The target was the DUF2442 domain-containing protein from Algoriphagus.

Target sequence: MERVKKIELIREKTIEFEFSDGSKSQIDFDKFLGDSTLTNPLNQSDYFAQVKIYEDGRGIYWPNGLDFCADFLKRSSFDIHISQFQAT

Starting antibody Fv, numbered sequentially along each chain: VH: EVQLVESGGGLVQPGGSLRLSCATSGFIFRYKEMSWVRQPPGKALEWLGFINPPSKGSTTEYSASVKGRFSISRDNSQSILYLQMNTLRAEDSATYYCARSSTGNDELDYWGQGTSVTVSS VL: DIVMTQSPSSLAVSAGEKVTMSCKSSQSVIDDDDGSNDLAWYQQKPGQSPKLLIYWASTRDSGVPDRFTGSGSGTDFTLTINGVQAEDLAVYYCKQYYSGSTFGGGTKLELK

Structure prediction before any mutation:
């Protein structure tokens, strides 16, 4: 079971994750922006920046209750070439 | 790479003032809560205060030991954190560190190298 | 203000030994909403800036060796180093971040 250990906002709507197995990957959250009550606030950068990690690392969440579980985040970020992304 | 570099330390007379700067790079400064921490020679770390991001109004909180004498401010366009120290006393002599809070868990995950302040006549 | 008391103030051990140090808060640091402990441990090696080791009382920060274990809840906390190594020579500080922040007085680890 994968856990989120650390997150970093590296660009507008892009979060870099470190998981419990030590792997790092990036997710561009543009694909999750929308007009629903839960997703619409993510369109505002200052709101997006309020993301937090659950204490047990099971996922990330925002103040309005929108969350993403760690397993989903790991699967969504999987890319054979993730090591070719340079953290800067 | 995340970098924090303090500057502005030096020798100052009791009752004097000094402004410290913390130049930052490698992260989005305006999203981060930032803190100042000091350490007198041979003594324990002492948290001095923090400043919230502009999205939370850039509000500040201070330890009782410096409240009213020190103020924290930020220049989000230049990514610089400041500590204004007024009415300095001998017990303010210390190494001063800036530190940032991590996204998601709010603990101080990156620290500068520190700048030395000596208050002496 | 929340007072943080660390003990012992210093200790000396041989490489490979188990070290335990204590941190006690004057009041509970359990977050009212999520039940997490707002307690962190920092390592400061001679001549260096502090480094975050542990947050939420027991969660290791990125890159921290698993020989470092944080435990405890509420007011009583422990940092354990299982198999001390030479590079662990440092002062260890606990810090509460429940209300403002307060560091403990530190525990200095020396190797025999």
């Amino acid at each position: 079971m994968e856990r989120v250990k650390k997150i970093e906002l590296i660009r507008e709507k892009t979060i870099e994750f470190e998981f419990s197995d030590g792997s790092k990957s990036q997710i561009d959250f543009d694909k999750f922006l929308g007009d629903s009550t839960l997703t619409n606030p993510l369109n505002q950068s200052d709101y997006f920046a309020q993301v937090k990690i659950y204490e047990d690392g099971r996922g990330i969440y925002w103040p309005n209750g929108l969350d993403f579980c760690a397993d989903f985040l790991k699967r969504s970020s999987f890319d054979i070439h993730i090591s070719q992304f340079q953290a800067t | 790479e995340v970098q924090l570099v303090e500057s502005g330390g030096g020798l100052v007379q009791p009752g004097g003032s000094l402004r410290l700067s913390c130049a930052t790079s490698g992260f989005i400064f305006r999203y981060k809560e930032m803190s100042w921490v000091r350490q007198p020679p041979g003594k324990a770390l002492e948290w001095l205060g923090f400043i919230n991001p502009p999205s939370k109004g850039s509000t500040t909180e201070y330890s009782a030991s410096v409240k009213g004498r020190f103020s924290i401010s930020r220049d989000n366009s230049q990514s610089i954190l400041y500590l204004q120290m007024n009415t300095l006393r001998a017990e303010d002599s210390a190494t001063y560190y800036c530190a940032r809070s991590s996204t998601g868990n709010d603990e101080l995950d990156y620290w500068g190298q520190g700048t030395s302040v000596t208050v002496s006549s | 203000d929340i007072v943080m008391t660390q003990s012992p103030s210093s200790l000396a051990v041989s490489a490979g030994e188990k070290v335990t140090m204590s941190c006690k808060s004057s009041q509970s640091v359990i977050d009212d909403d999520d039940g997490s402990n707002d307690l962190a441990w920092y390592q400061q090696k001679p001549g260096q800036s502090p480094k975050l080791l542990i947050y939420w009382a027991s969660t290791r920060d990125s890159g921290v060796p698993d020989r470092f274990t944080g435990s405890g809840s509420g007011t009583d906390f422990t940092l354990t180093i299982n198999g001390v190594q030479a590079e662990d020579l440092a002062v260890y500080y606990c810090k509460q971040y429940y209300s403002g922040s307060t560091f403990g007085g530190g525990t200095k680890l020396e190797l025999k």

All structures and binding effects here were predicted by computer, and none was measured.

Under heavy F27->L, heavy D106->I and light D61->S, the predicted interface became much weaker than that of the starting design. Heavy D106, in CDR-H3, had formed a salt bridge with target K52, which isoleucine cannot do. Heavy F27 had only grazed target E8, and light D61 target K5 and K6. The mutant had no reliable pose, so the missing charge was a plausible cause but an unconfirmed one.

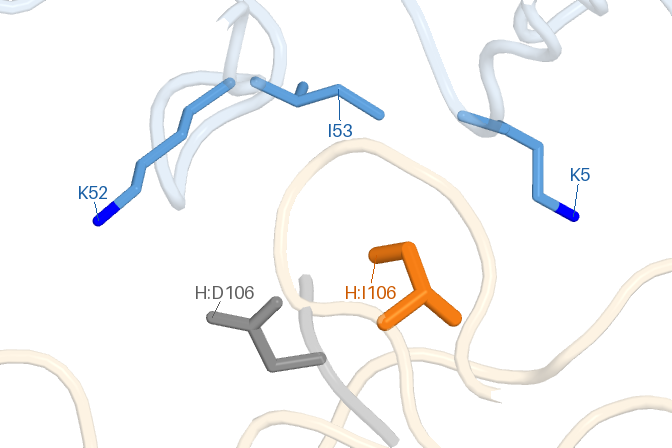
Heavy D106->I with target K5, K52 and I53; close-ups show the old side chain in gray, the new one in orange and target residues in blue. Only one of the repeated predictions is pictured each time, with dashes for its possible hydrogen bonds; the text goes by what most predictions agree on, which may be fewer bonds.

The bottom line on heavy S55->R was poorer predicted binding than the starting design. This CDR-H2 serine had rested against target D46. Arginine might seem a natural partner for an aspartate, but the model could not place the mutant with confidence. Perhaps the long side chain had too little room.

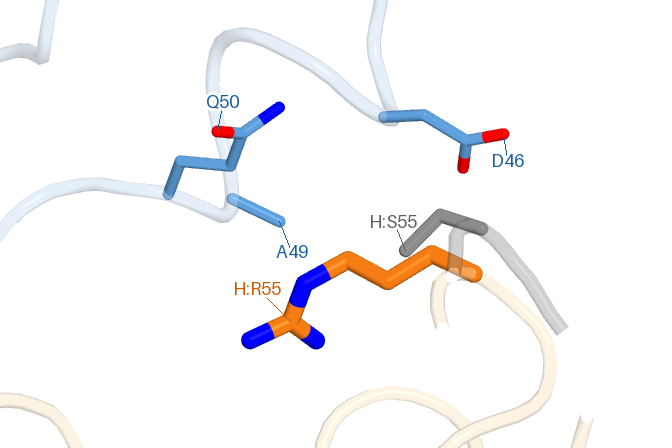
Heavy S55->R with target D46, A49 and Q50.

Per the model, binding after heavy R100->H, light S36->Y and light T59->L fell sharply. Heavy R100 had paired with target E8, and histidine, shorter and mostly neutral, is a poor substitute in a salt bridge. Light S36 had sat against target E55, where tyrosine would need more space, while light T59 had no lasting contact. No dependable pose emerged, and the starting design stayed ahead.

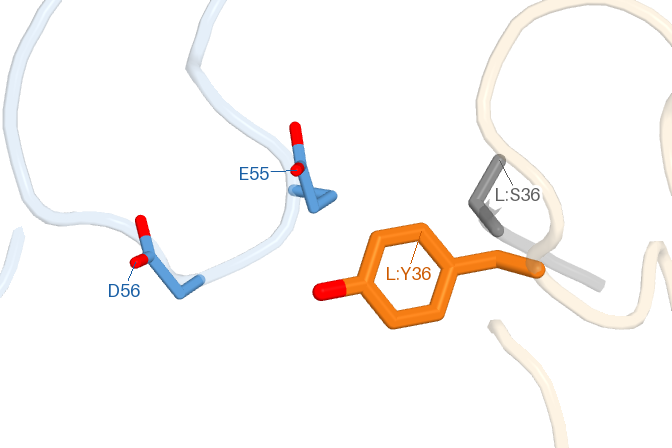
Light S36->Y with target E55 and D56.

Heavy S55->G was a large predicted improvement and became the best design so far. Where serine had packed against target D46, glycine only brushed D46 and Q50. The new contacts came elsewhere, with heavy Y31 against target S45 and heavy K56 against target Q50. Glycine has no side chain and allows more backbone shapes, so it probably let the loop settle closer, which would also fit the result with arginine.

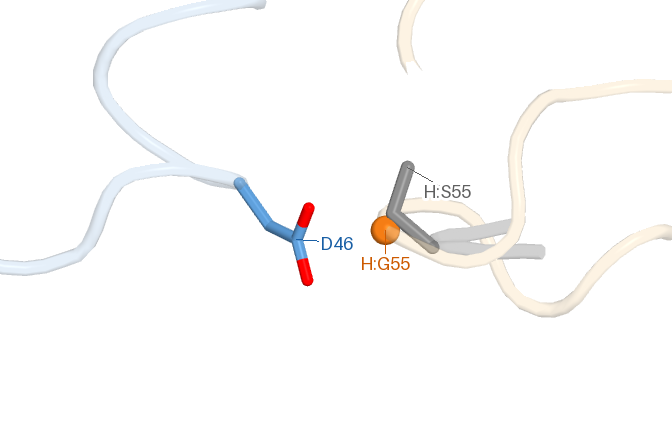
Heavy S55->G with target D46.

The outcome of heavy R30->S, K32->H and T103->I was essentially no change in predicted binding, so they were not kept. In CDR-H1, S30 gave up the salt bridge to target D46, and H32 kept only a faint touch where lysine had bridged to target E8. Heavy I103 packed on target L9 as well as I7, whereas threonine had reached only I7. Either those bridges were worth little or the effects cancelled.

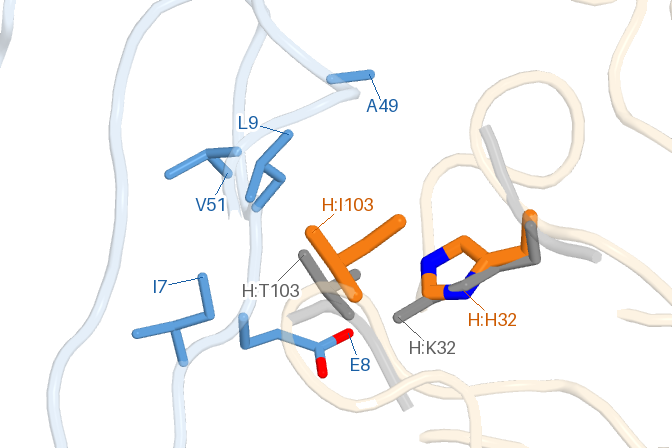
Heavy T103->I and K32->H with target I7, E8, L9, A49 and V51.

Under heavy P53->Q, heavy S101->A and light S36->A, the modelled interface became stronger, and all three changes were carried forward. Heavy Q53 lightly touched target D46, A49 and Q50, where proline had made no steady contact. Heavy A101, like the serine before it, stayed off the target, and light A36 preserved the packing on target E55. The backbone of heavy G55 gained a hydrogen bond to target Q50, although heavy K56 came near the like-charged target K52. Removing proline may have relaxed CDR-H2, but no change was tested alone.

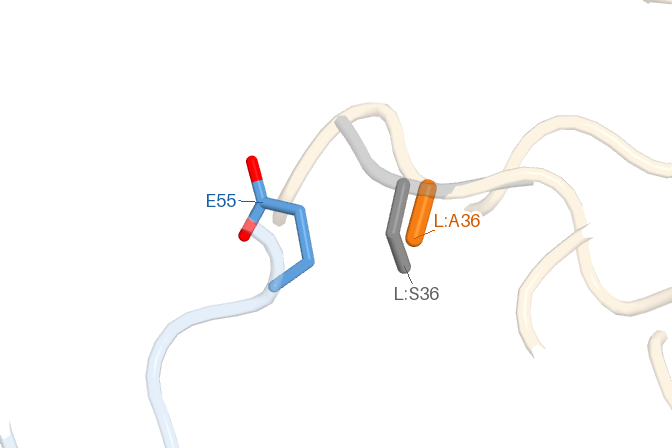
Light S36->A with target E55.

For heavy P54->Y, heavy D109->Q and light Y55->H, the bottom line was far poorer predicted binding than the best design so far. Heavy Q109 avoided the aspartate's like-charge approach to target E8 but lost its salt bridge with target K6. In the light framework, H55 lost tyrosine's hydrogen bond to the target K5 backbone. Heavy Y54 only skimmed target D46, as proline had.

Other contacts shifted too. Heavy R30 switched from target D46 to E12, heavy Y31 hydrogen bonded to E12, and heavy Y110 to target K6. These gains apparently did not cover the losses, which also included the heavy K32 bridge to target E8 and the heavy G55 bond to target Q50.

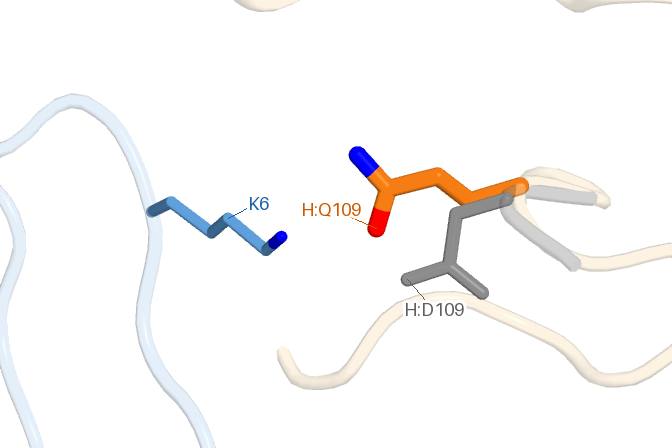
Heavy D109->Q with target K6.

Binding after heavy K32->R, G55->N and D106->Y moved steeply downward in the model, with no trustworthy pose. Arginine kept the charge that had paired with target E8, but tyrosine removed the one facing target K52. Asparagine put a side chain back where the glycine backbone had bonded to target Q50. Crowding there would fit the earlier heavy 55 mutants, though this combination could not establish it.

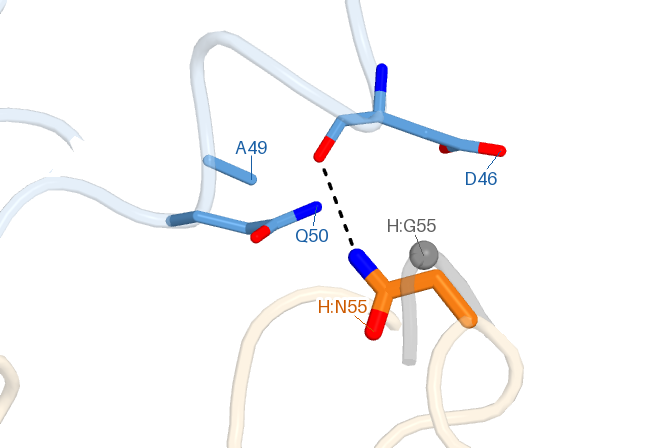
Heavy G55->N with target D46, A49 and Q50.

Heavy F27->Y, Y31->H and D106->V were a predicted regression from the best design so far. Y27 grazed target E8 just as phenylalanine had. H31 still packed on target L9 and A49, and hydrogen bonded to S45 where tyrosine had packed on it. V106, however, lost the salt bridge to target K52, and the backbone hydrogen bond between heavy G104 and target I53 disappeared. That made CDR-H3 the likelier source of the decline.

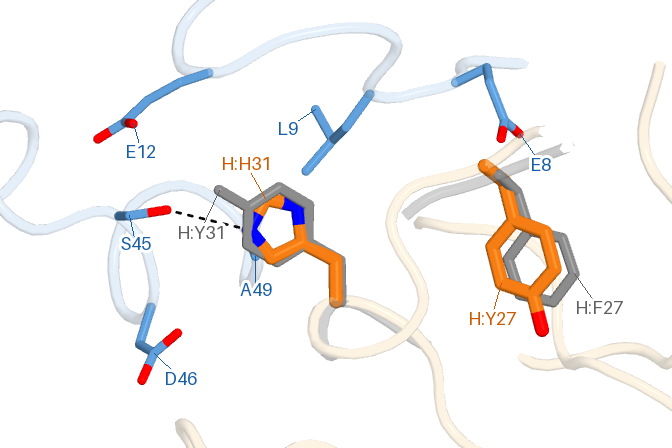
Heavy Y31->H and F27->Y with target E8, L9, E12, S45, D46 and A49.

The computed outcome of heavy I28->V, K56->R and R100->F was a large loss. Isoleucine had packed on target I10 and R11, while V28 packed on L9 and R11 and made a backbone hydrogen bond with L9. R56 lost lysine's contact with target Q50, along with its proximity to K52. F100 barely reached target E8 and had no charge to offer it.

Heavy T103 picked up hydrogen bonds to target E8, and heavy R30 a salt bridge to target E12. Meanwhile heavy G55, G104 and D106 lost their links to target Q50, I53 and K52, respectively, suggesting that the antibody had shifted across the site.

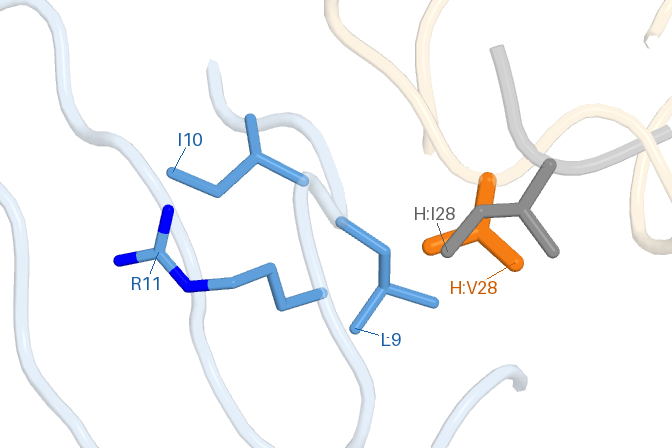
Heavy I28->V with target L9, I10 and R11.

Under heavy T103->I alone, the predicted interface became weaker. In the best design so far, threonine already packed on both target I7 and L9, and isoleucine touched the same residues. The contacts did not explain the drop, but a more hydrophobic side chain was no automatic gain, even beside hydrophobic partners.

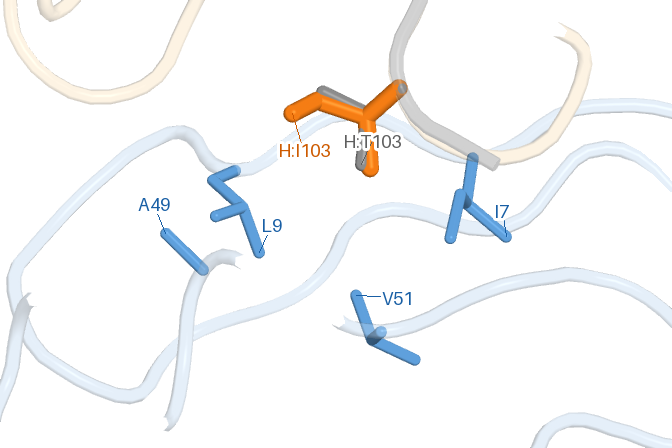
Heavy T103->I with target I7, L9, A49 and V51.

The bottom line on light S101->G was that predicted binding was about the same. Neither residue at this CDR-L3 position made steady contact with the target, so there was probably little to gain or lose. Serine stayed.

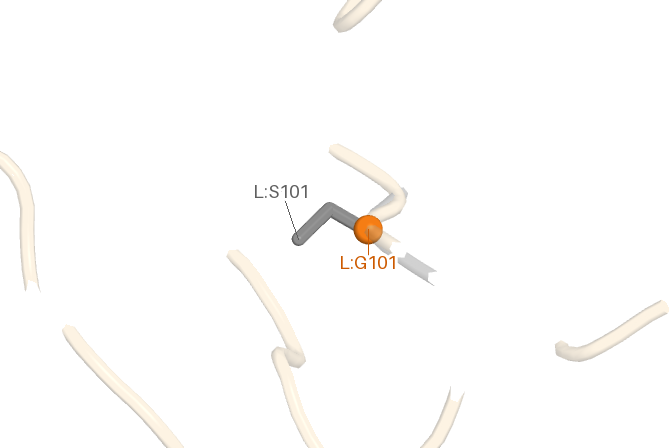
Light S101->G, with no target residue close enough to draw.

Per the model, binding after heavy R30->N, heavy R100->F and light S62->E dropped far below the best design so far. The arginines had formed salt bridges with target D46 and E8, respectively, and both replacements were neutral. Light S62 had hydrogen bonded to target E18, where glutamate would set one acid against another. Any of these could have hurt, and the pose was too uncertain to tell.

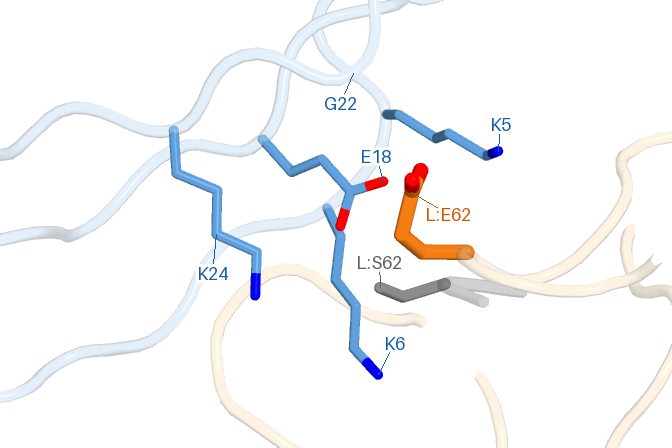
Light S62->E, laid onto the earlier design's pose, with target K5, K6, E18, G22 and K24.

Heavy D109->S, light W56->Y and light S62->K were a major predicted regression, again without a credible pose. Heavy S109 lacked the charge that had paired with target K6, and light Y56 offered a smaller ring than the tryptophan that had lain against target I53 and E55. Light K62 could in principle pair with target E18, as serine had by hydrogen bonding, but target K6 and K24 were also nearby and might have repelled it.

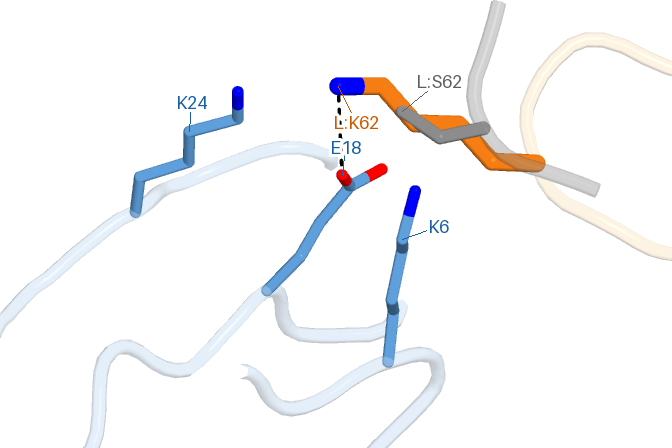
Light S62->K with target K6, E18 and K24.

The outcome of heavy K32->H, heavy L108->D and light D32->S was an improvement in predicted binding, and all three were kept. Heavy H32 traded the salt bridge with target E8 for a glancing contact, while heavy R100 still paired with E8. The other two positions had no steady target contact before or after, but heavy D109 gained packing on target K6. An indirect adjustment of CDR-H3 was possible, although no single change could be credited.

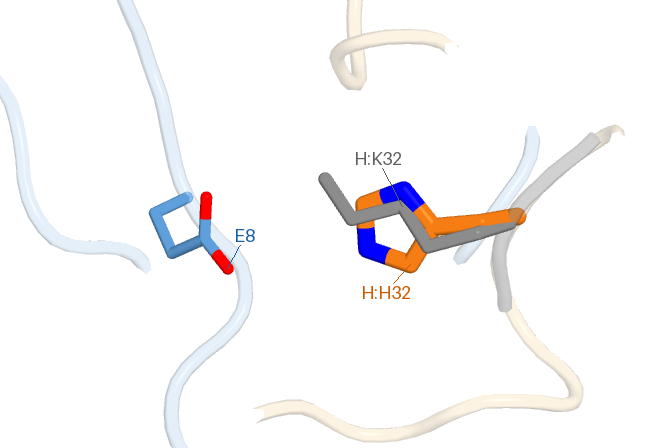
Heavy K32->H with target E8.

That mutant was the best overall, with a confidently modelled interface and far better predicted binding than the start. It carried heavy K32->H, P53->Q, S55->G, S101->A and L108->D, plus light D32->S and S36->A.

Final sequence: VH: EVQLVESGGGLVQPGGSLRLSCATSGFIFRYHEMSWVRQPPGKALEWLGFINQPGKGSTTEYSASVKGRFSISRDNSQSILYLQMNTLRAEDSATYYCARASTGNDEDDYWGQGTSVTVSS VL: DIVMTQSPSSLAVSAGEKVTMSCKSSQSVIDSDDGANDLAWYQQKPGQSPKLLIYWASTRDSGVPDRFTGSGSGTDFTLTINGVQAEDLAVYYCKQYYSGSTFGGGTKLELK

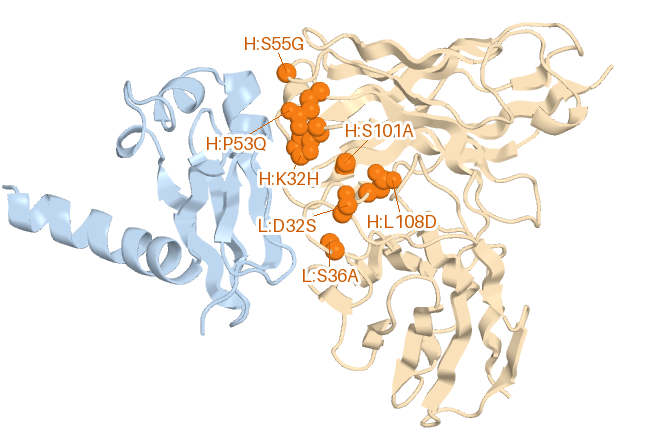
The final complex, with the target in pale blue, the binder in pale orange and the side chains that differ from the start as orange spheres.

Against this target, the predictions favored matched charges: arginine at heavy 100 for target E8, and aspartates at heavy 106 and 109 for target K52 and K6. Every mutant replacing one of these fared worse, though always alongside other changes. Heavy R30 and light D61 also formed salt bridges in the final model, with target D46 and K6, while the heavy K32 bridge appeared dispensable.

The favored packing came from aromatic rings, with heavy Y31 on target L9, S45 and A49 and light W56 on target I53 and E55, supported by heavy I28 on target R11 and a small light 36 beside target E55. Hydrogen bonds ran from light Y55 and heavy G104 to the target backbone at K5 and I53, and from light S62 to target E18.

The clearest single preference was glycine at heavy 55, whose backbone bonded to target Q50. The predictions argued against bulk there, against isoleucine in place of threonine at heavy 103 and, more tentatively, against a long charged side chain at light 62.